Designing a nanobody against a DPANN nucleotidyltransferase domain

The target is a nucleotidyltransferase domain-containing protein, or possibly one domain of it, from the DPANN group of archaea.

Target sequence: MKLEEIKNKLNIVKKDKRVIAVLIFGSYARKEYFRDIDICLMLDKEYSLKEMTAIAIKYSGELPDIFDIKIFQKLPVYIRKKILEEGQVLFCKNEDVLYEIANQTLKEFEFYKKIYYTYLDAVAHEK

The binder is a nanobody of 118 residues, and each chain is numbered sequentially rather than by an antibody scheme.

Starting nanobody: QVQLVEYGGGSVQAGGYLRLSCVASGSLSRFGKVGWYRQAPGKERELVASIIGNSLTRYADSVKGRFTISRDNAKNTVYLQMNSLKPEDTAVYYCAATFTGSDDMDYWGQGTQVTVSS

Folding the sequences together gives this model.
């Protein structure tokens, strides 16, 4: 499935006022072998877990099964940072809000960066 | 230890254009945020443009629509395309980078002079 085709299928998401940006990430974005196309929906704010889960379920049912739908605000900070680093923005309704969410994600990760890299070093040295 | 070196500064007439380059001695991909700052004589250093990841950009209001920041991790280079230059754009331009998204940049270049004459 080509990127233009993916964007066209995601047009129903553009109408949702809660969604301010959509990113593609994972193996598809890295141009590697993939079974699923990882799609991240970035919401305009953090909703309750129940609401965010309902959004993910709604679009998983309405979109092709090859799409793996994730909600940005539900993800752990290290995954959110990864998406921002390697992902591609498919559409964005407000660039300033997107930038601020990204900037806050990087600041949040800075708080835990020492613990995270210490863990990676420990795992590498155990094997 | 990362070093940042700016290139492409110089003198141009108002309405002209310049493209600045900032080359990193290490892997640029390690930096979560990279930016361009400038300092005019007698003024405090100010943010001109920043980029998070490959595409998330922010600009100072005074340069929005005229300047474009971009990043090429394969070449370890960040660029600032400056169009429609004005005399008030005259400053020393600095490249800066941080590993995360801290408001304080970890690494700074030596700066390159940009002079825009009437």
């Amino acid at each position: 499935m080509k990127l233009e085709e993916i964007k066209n299928k995601l047009n129903i998401v553009k109408k949702d006022k809660r969604v301010i940006a959509v990113l593609i990430f994972g193996s598809y974005a890295r141009k590697e072998y993939f079974r699923d196309i990882d799609i991240c929906l970035m919401l305009d704010k953090e909703y309750s877990l129940k609401e965010m889960t309902a959004i993910a379920i709604k679009y998983s049912g309405e979109l092709p099964d090859i799409f793996d739908i994730k909600i940005f605000q539900k993800l752990p900070v290290y995954i959110r940072k990864k998406i921002l680093e390697e992902g591609q923005v498919l559409f964005c309704k407000n660039e300033d809000v997107l930038y601020e969410i990204a900037n806050q994600t990087l600041k949040e990760f800075e708080f835990y960066k020492k613990i995270y890299y210490t863990y990676l070093d420990a795992v590498a040295h155990e094997k | 230890q990362v070093q940042l070196v700016e290139y492409g500064g110089g003198s141009v007439q108002a309405g002209g254009y310049l493209r600045l380059s900032c080359v990193a001695s290490g892997s640029l991909s390690r930096f979560g945020k990279v930016g361009w700052y400038r300092q005019a004589p007698g003024k405090e250093r100010e943010l001109v443009a920043s980029i998070i990841g490959n595409s998330l950009t922010r600009y100072a209001d005074s340069v929005k629509g005229r300047f474009t920041i971009s990043r090429d991790n394969a070449k370890n280079t960040v660029y600032l395309q400056m169009n429609s230059l004005k005399p008030e754009d005259t400053a020393v331009y600095y490249c800066a980078a941080t590993f995360t998204g801290s408001d304080d940049m970890d690494y700074w270049g030596q700066g390159t002079q940009v002079t825009v004459s009437s």

The site is largely helical, including the target's Leu84 and Glu85 and a stretch from Leu98 to Glu110. Every structure and binding effect described here is computed, not measured. Each candidate is compared with the parent sequence, meaning the best design so far.

What does T100L do in CDR3, where the binder's Thr100 rests against the target's Glu110? The replacement is predicted to be deleterious. No reliable pose emerges, though leucine may be too large and greasy for a charged neighbour.

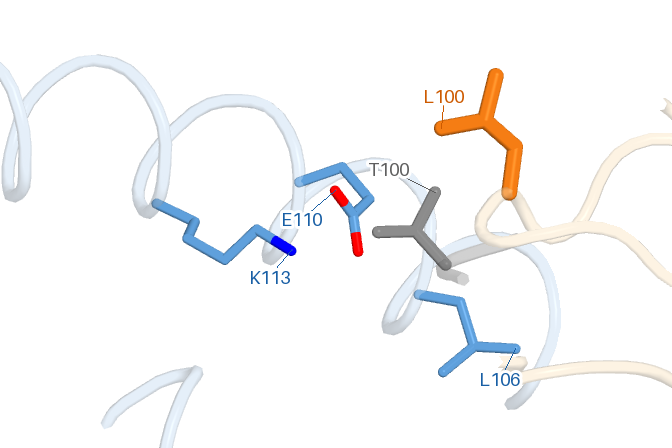
T100L is shown near the target's Leu106, Glu110 and Lys113, with the old side chain gray, the new one orange and target residues blue. Only one of the repeated predictions is pictured each time, with dashes for its possible hydrogen bonds; the text follows the consensus of the predictions, so the two can differ.

What about G32L with D103L, when the binder's Gly32 in CDR1 grazes the target's Leu106 and its Asp103 in CDR3 forms a salt bridge with Lys107? Together they are predicted to be strongly deleterious. The pose is uncertain; leucine cannot keep the salt bridge, but either replacement could be responsible.

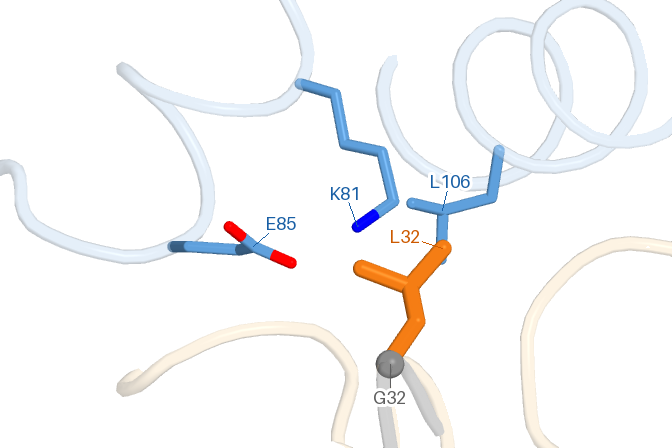
G32L, laid onto the earlier design's pose, is shown with the target's Lys81, Glu85 and Leu106.

The binder's Ile52 in CDR2 packs against the target's Tyr99, Ala102, Asn103 and Leu106, while its Ser102 in CDR3 has no steady contact. How does I52W with S102D fare? The prediction is deleterious, with no dependable pose. Tryptophan may crowd the site, although the new charge could also matter.

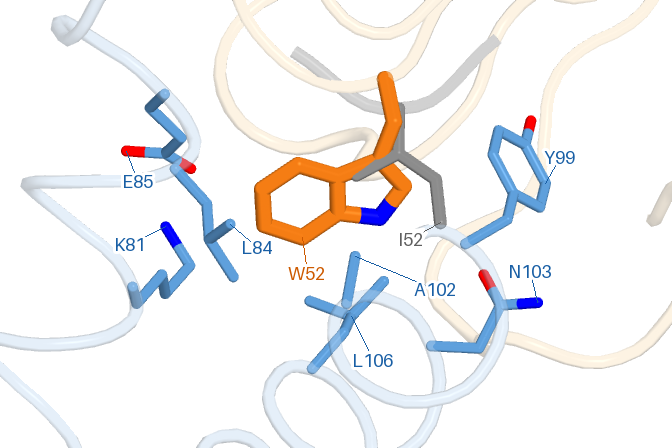
I52W is shown with target residues including Tyr99, Ala102, Asn103 and Leu106.

What follows from S50V with T100V, given that the binder's Ser50 in CDR2 hydrogen-bonds to the target's Tyr99 and its Thr100 leans on Glu110? This pair is predicted to be deleterious. It cannot be placed confidently, but both replacements remove a hydroxyl, and valine cannot make Ser50's bond.

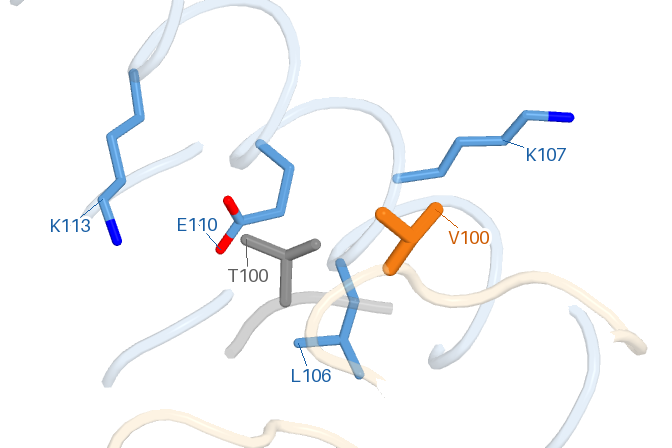
T100V is shown with the target's Leu106, Lys107, Glu110 and Lys113.

How does I52L alone affect the binder's packing on the target's Tyr99, Ala102, Asn103 and Leu106? A deleterious effect is predicted, and the pose is unresolved. Leucine matches isoleucine in size but branches farther from the backbone, so shape probably matters here.

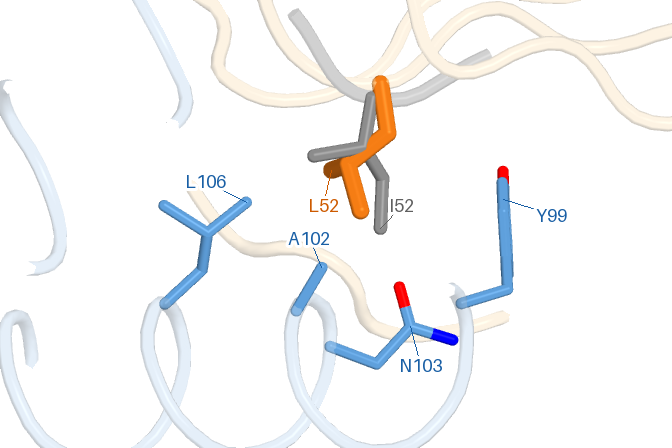
I52L is shown with the target's Tyr99, Ala102, Asn103 and Leu106.

And I52Y with S102G, changing that same packed isoleucine and the binder's free Ser102? The candidate is predicted to be strongly deleterious and has no trustworthy pose. The ring may fit badly, or glycine may loosen CDR3.

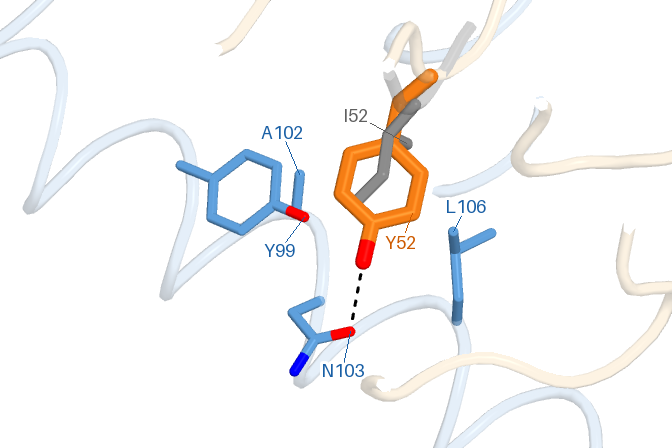
I52Y is shown with the target's Tyr99, Ala102, Asn103 and Leu106.

What happens when I52F changes that packing residue while D103E lengthens the binder's salt-bridge partner for the target's Lys107? The combination is predicted to be strongly deleterious, again without a settled pose. The charge survives, so size or geometry at either position may be at fault.

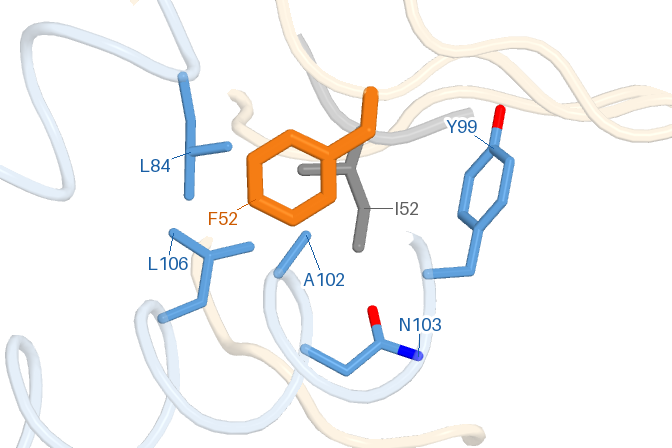
I52F is shown with the target's Leu84, Tyr99, Ala102, Asn103 and Leu106.

The binder's Phe99 in CDR3 makes no steady target contact, so what does F99D do? It is predicted to be beneficial and joins the parent sequence. The new Asp99 only brushes the target's Glu110, a like charge, so the contacts do not explain the gain.

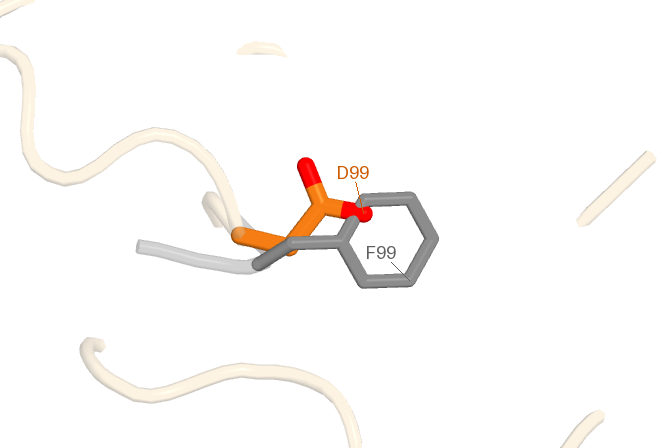
F99D is shown with no target residue close enough to draw.

What comes of N54R in CDR2, where the binder's Asn54 now lightly touches the target's Glu85? The replacement is predicted to be neutral and is not kept. Arginine hydrogen-bonds to the backbone of the target's Ala29 and Glu86 and packs on Glu86, but ordering such a flexible side chain may offset these contacts.

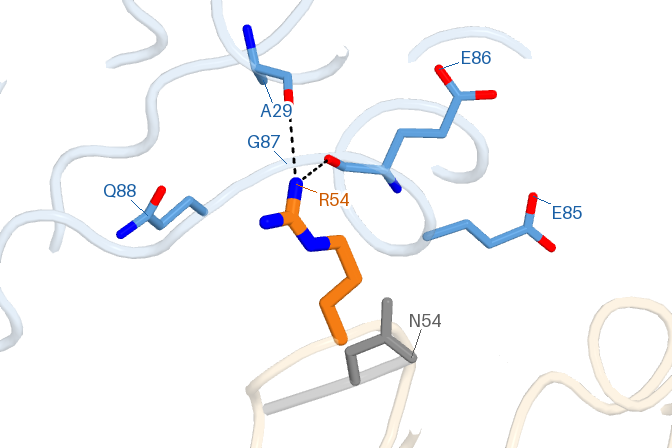
N54R is shown with the target's Ala29, Glu85, Glu86, Gly87 and Gln88.

In this parent sequence, the binder's Asp103 only skims the target's Asn103 and Lys107. How does D103F fare? The predicted effect is strongly deleterious, and no firm pose remains. With no other replacement involved, this suggests that these polar neighbours favor a small acidic partner even when contact looks light.

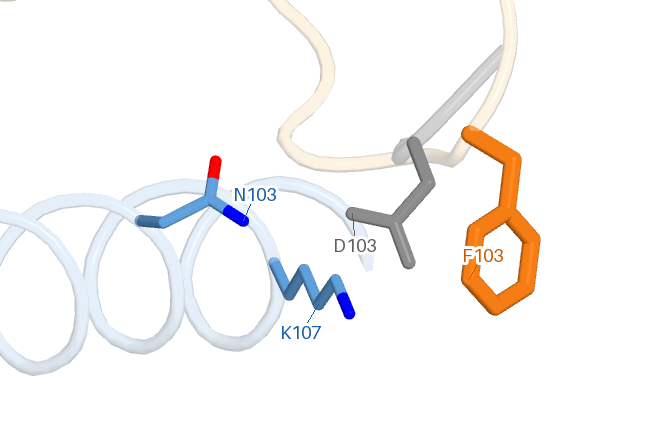
D103F is shown with the target's Asn103 and Lys107.

What does L56I do in CDR2, where the binder's Leu56 lies against the target's Leu84 and Leu98? It is predicted to be strongly beneficial and enters the parent sequence. Ile56 keeps both contacts and adds the target's Tyr99 and Ala102, while the binder's Ser50 gains packing on Tyr99. Branching nearer the backbone seems to fill this hydrophobic patch better.

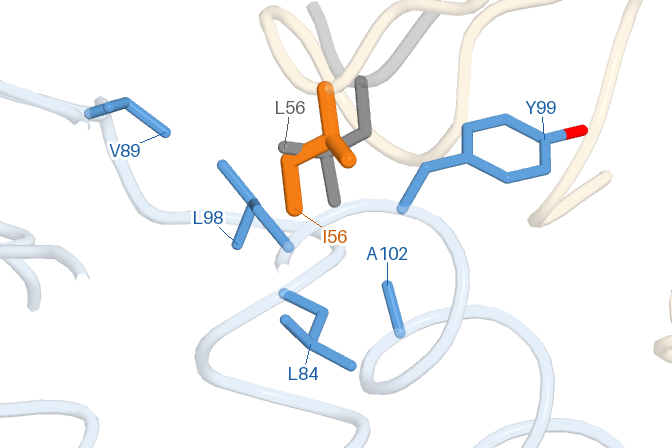
L56I is shown with the target's Leu84, Val89, Leu98, Tyr99 and Ala102.

What about I52Y with D99K, when the binder's Ile52 still packs on its four partners and its Asp99 sits near the like charge of the target's Glu110? The pair is predicted to be strongly deleterious. Tyr52 retains the target's Ala102 and Leu106 and reaches Leu84, but loses Tyr99 and Asn103; Lys99 merely grazes Leu106 and Glu110. The shifted packing is a plausible cause, though lysine may contribute.

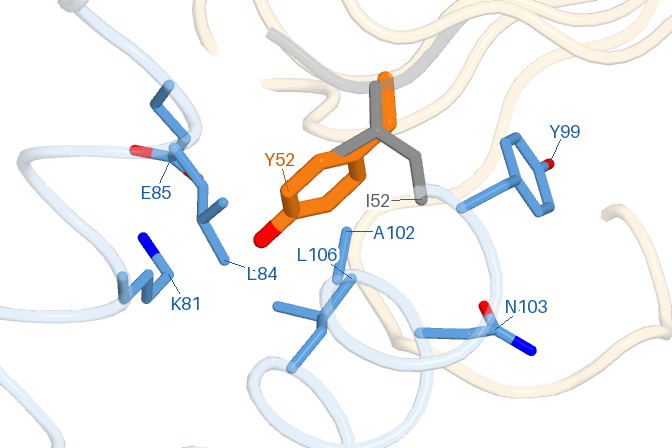
I52Y is shown with target residues including Leu84, Tyr99, Ala102, Asn103 and Leu106.

The binder's Gly32 brushes the target's Glu85 and Leu106, and its Thr100 packs on Glu110. What results from G32I with T100S? Predicted to be beneficial, both are carried into the parent sequence. Ile32 packs on Glu85 and Leu106, while Ser100 makes only faint contact with Glu110.

Nearby, the binder's Gly101 moves its backbone hydrogen bond from the target's Asn103 to Glu110, and its Asp103 bonds to Asn103 and regains the Lys107 salt bridge. The binder's Asp99 is no longer close to Glu110, though Ile56 loses its packing on Leu84. Filling a gap and letting CDR3 resettle may both help, but neither replacement can be credited alone.

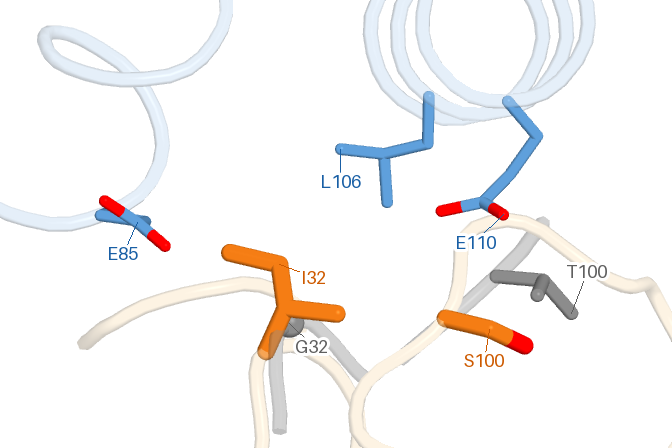
G32I and T100S are shown with the target's Glu85, Leu106 and Glu110.

How does I52M with G53L fare, changing the binder's packed Ile52 and the adjacent Gly53, which skims the target's Leu84 and Glu85? This candidate is predicted to be strongly deleterious. Met52 keeps all four partners, and Leu53 packs on Leu84 and Glu85. However, the binder's Ile32 loses its packing on Glu85, and its Asn54 and Ser55 lose hydrogen bonds to the backbone of the target's Glu85 and Val89. Added bulk may displace CDR2, though the two replacements are not separated.

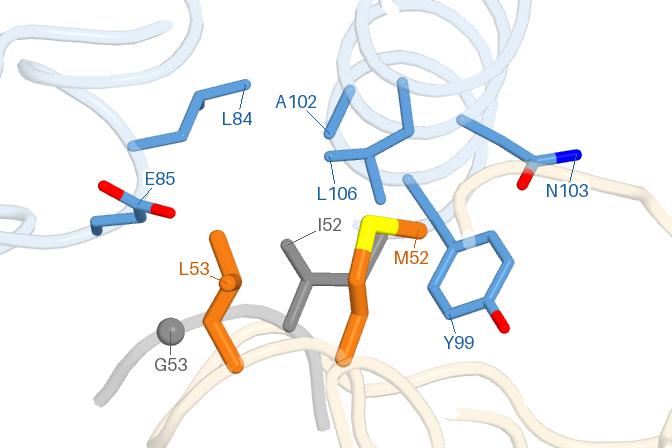
I52M and G53L are shown with the target's Leu84, Glu85, Tyr99, Ala102, Asn103 and Leu106.

What does R58L do in CDR2, where the binder's Arg58 lies against the target's Tyr99? The prediction is neutral, and the parent sequence stands. Leucine packs on the same ring, suggesting that arginine's hydrocarbon stem matters more than its positive charge.

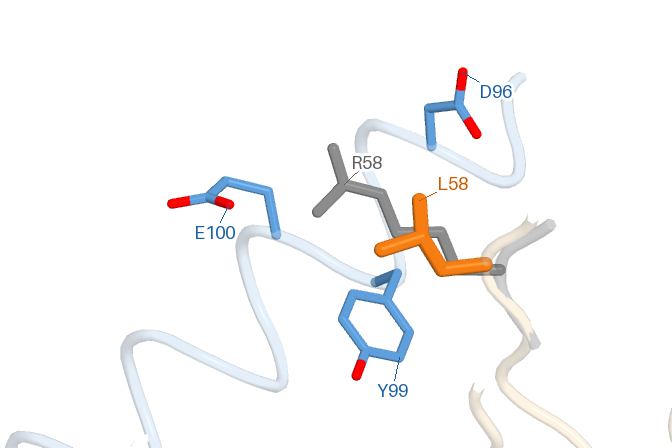
R58L is shown with the target's Asp96, Tyr99 and Glu100.

How does N54R fare now that the binder's Asn54 hydrogen-bonds to the backbone of the target's Glu85? Once more it is predicted to be neutral and is left out. Arginine bonds to the backbone of Ala29 and Glu86 and packs on Glu86, while the binder's Arg58 gains a salt bridge with the target's Glu100. These contacts apparently only compensate for what is given up.

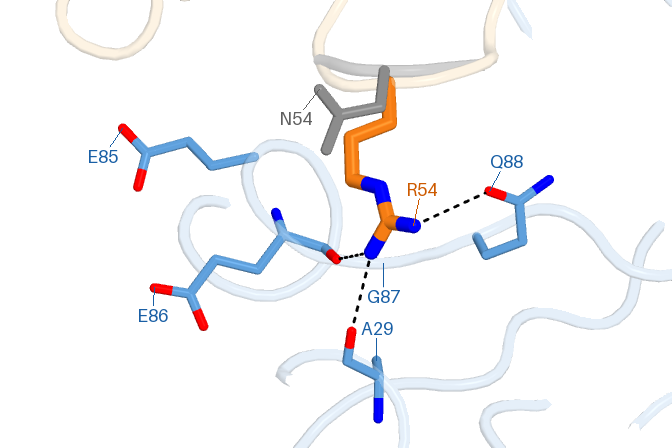
N54R is shown with the target's Ala29, Glu85, Glu86, Gly87 and Gln88.

And R58D with S100N, where the binder's Arg58 packs on the target's Tyr99 and its Ser100 grazes Glu110? These replacements are predicted to be deleterious. Asp58 still packs on Tyr99 but lies near the target's Asp96, Asn100 packs on Glu110, and the binder's Ser50 loses its packing on Tyr99. Charge repulsion is a likely contributor, although the larger residue at position 100 may share the blame.

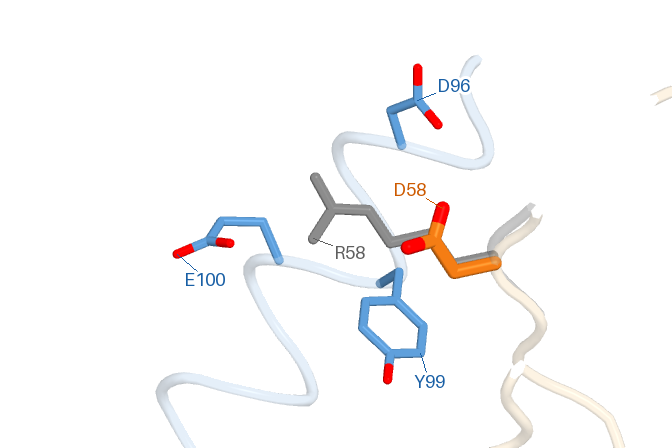
R58D is shown with the target's Asp96, Tyr99 and Glu100.

The best design overall carries G32I, L56I, F99D and T100S. It is predicted to bind far better than the starting nanobody, with a confidently modelled interface.

Final nanobody: QVQLVEYGGGSVQAGGYLRLSCVASGSLSRFIKVGWYRQAPGKERELVASIIGNSITRYADSVKGRFTISRDNAKNTVYLQMNSLKPEDTAVYYCAATDSGSDDMDYWGQGTQVTVSS

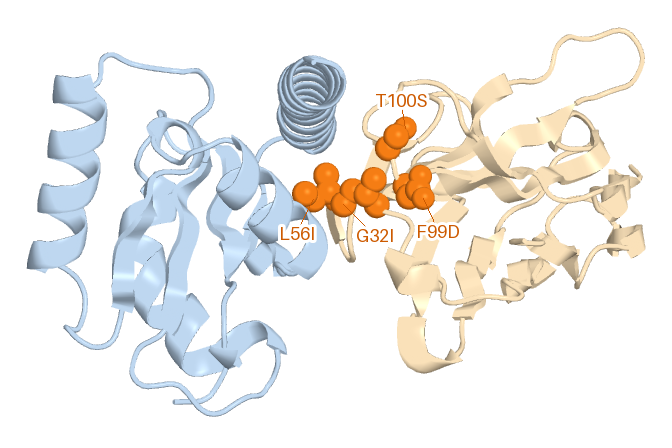
The final complex is shown with the target pale blue, the binder pale orange and side chains that differ from the start as orange spheres.

So what does this target want? The predictions favor closely fitted aliphatic side chains: the binder's Ile52 against the target's Tyr99, Ala102, Asn103 and Leu106, Ile56 against Leu98, Tyr99 and Ala102, and Ile32 against Glu85 and Leu106. Leucine does less well at both 52 and 56, while Ile32 is supported only together with Ser100.

Around this core, the model places polar partners. The binder's Ser50 and Lys33 hydrogen-bond to the target's Tyr99 and Asn103 respectively, its Asn54 and Ser55 to the target backbone, and its Gly101 backbone to Glu110. Its Asp103 pairs with the target's Lys107, and framework Lys64 with Asp96. Binder position 54 accepts asparagine or arginine, 58 accepts arginine or leucine, and 99 prefers aspartate to phenylalanine for unclear reasons.

The predictions argue against replacing the binder's Ile52, putting phenylalanine at 103 or putting leucine at 100. On the weaker evidence of paired replacements, they also discourage bulk at 53, losing the hydroxyl at 50 and placing an acid at 58.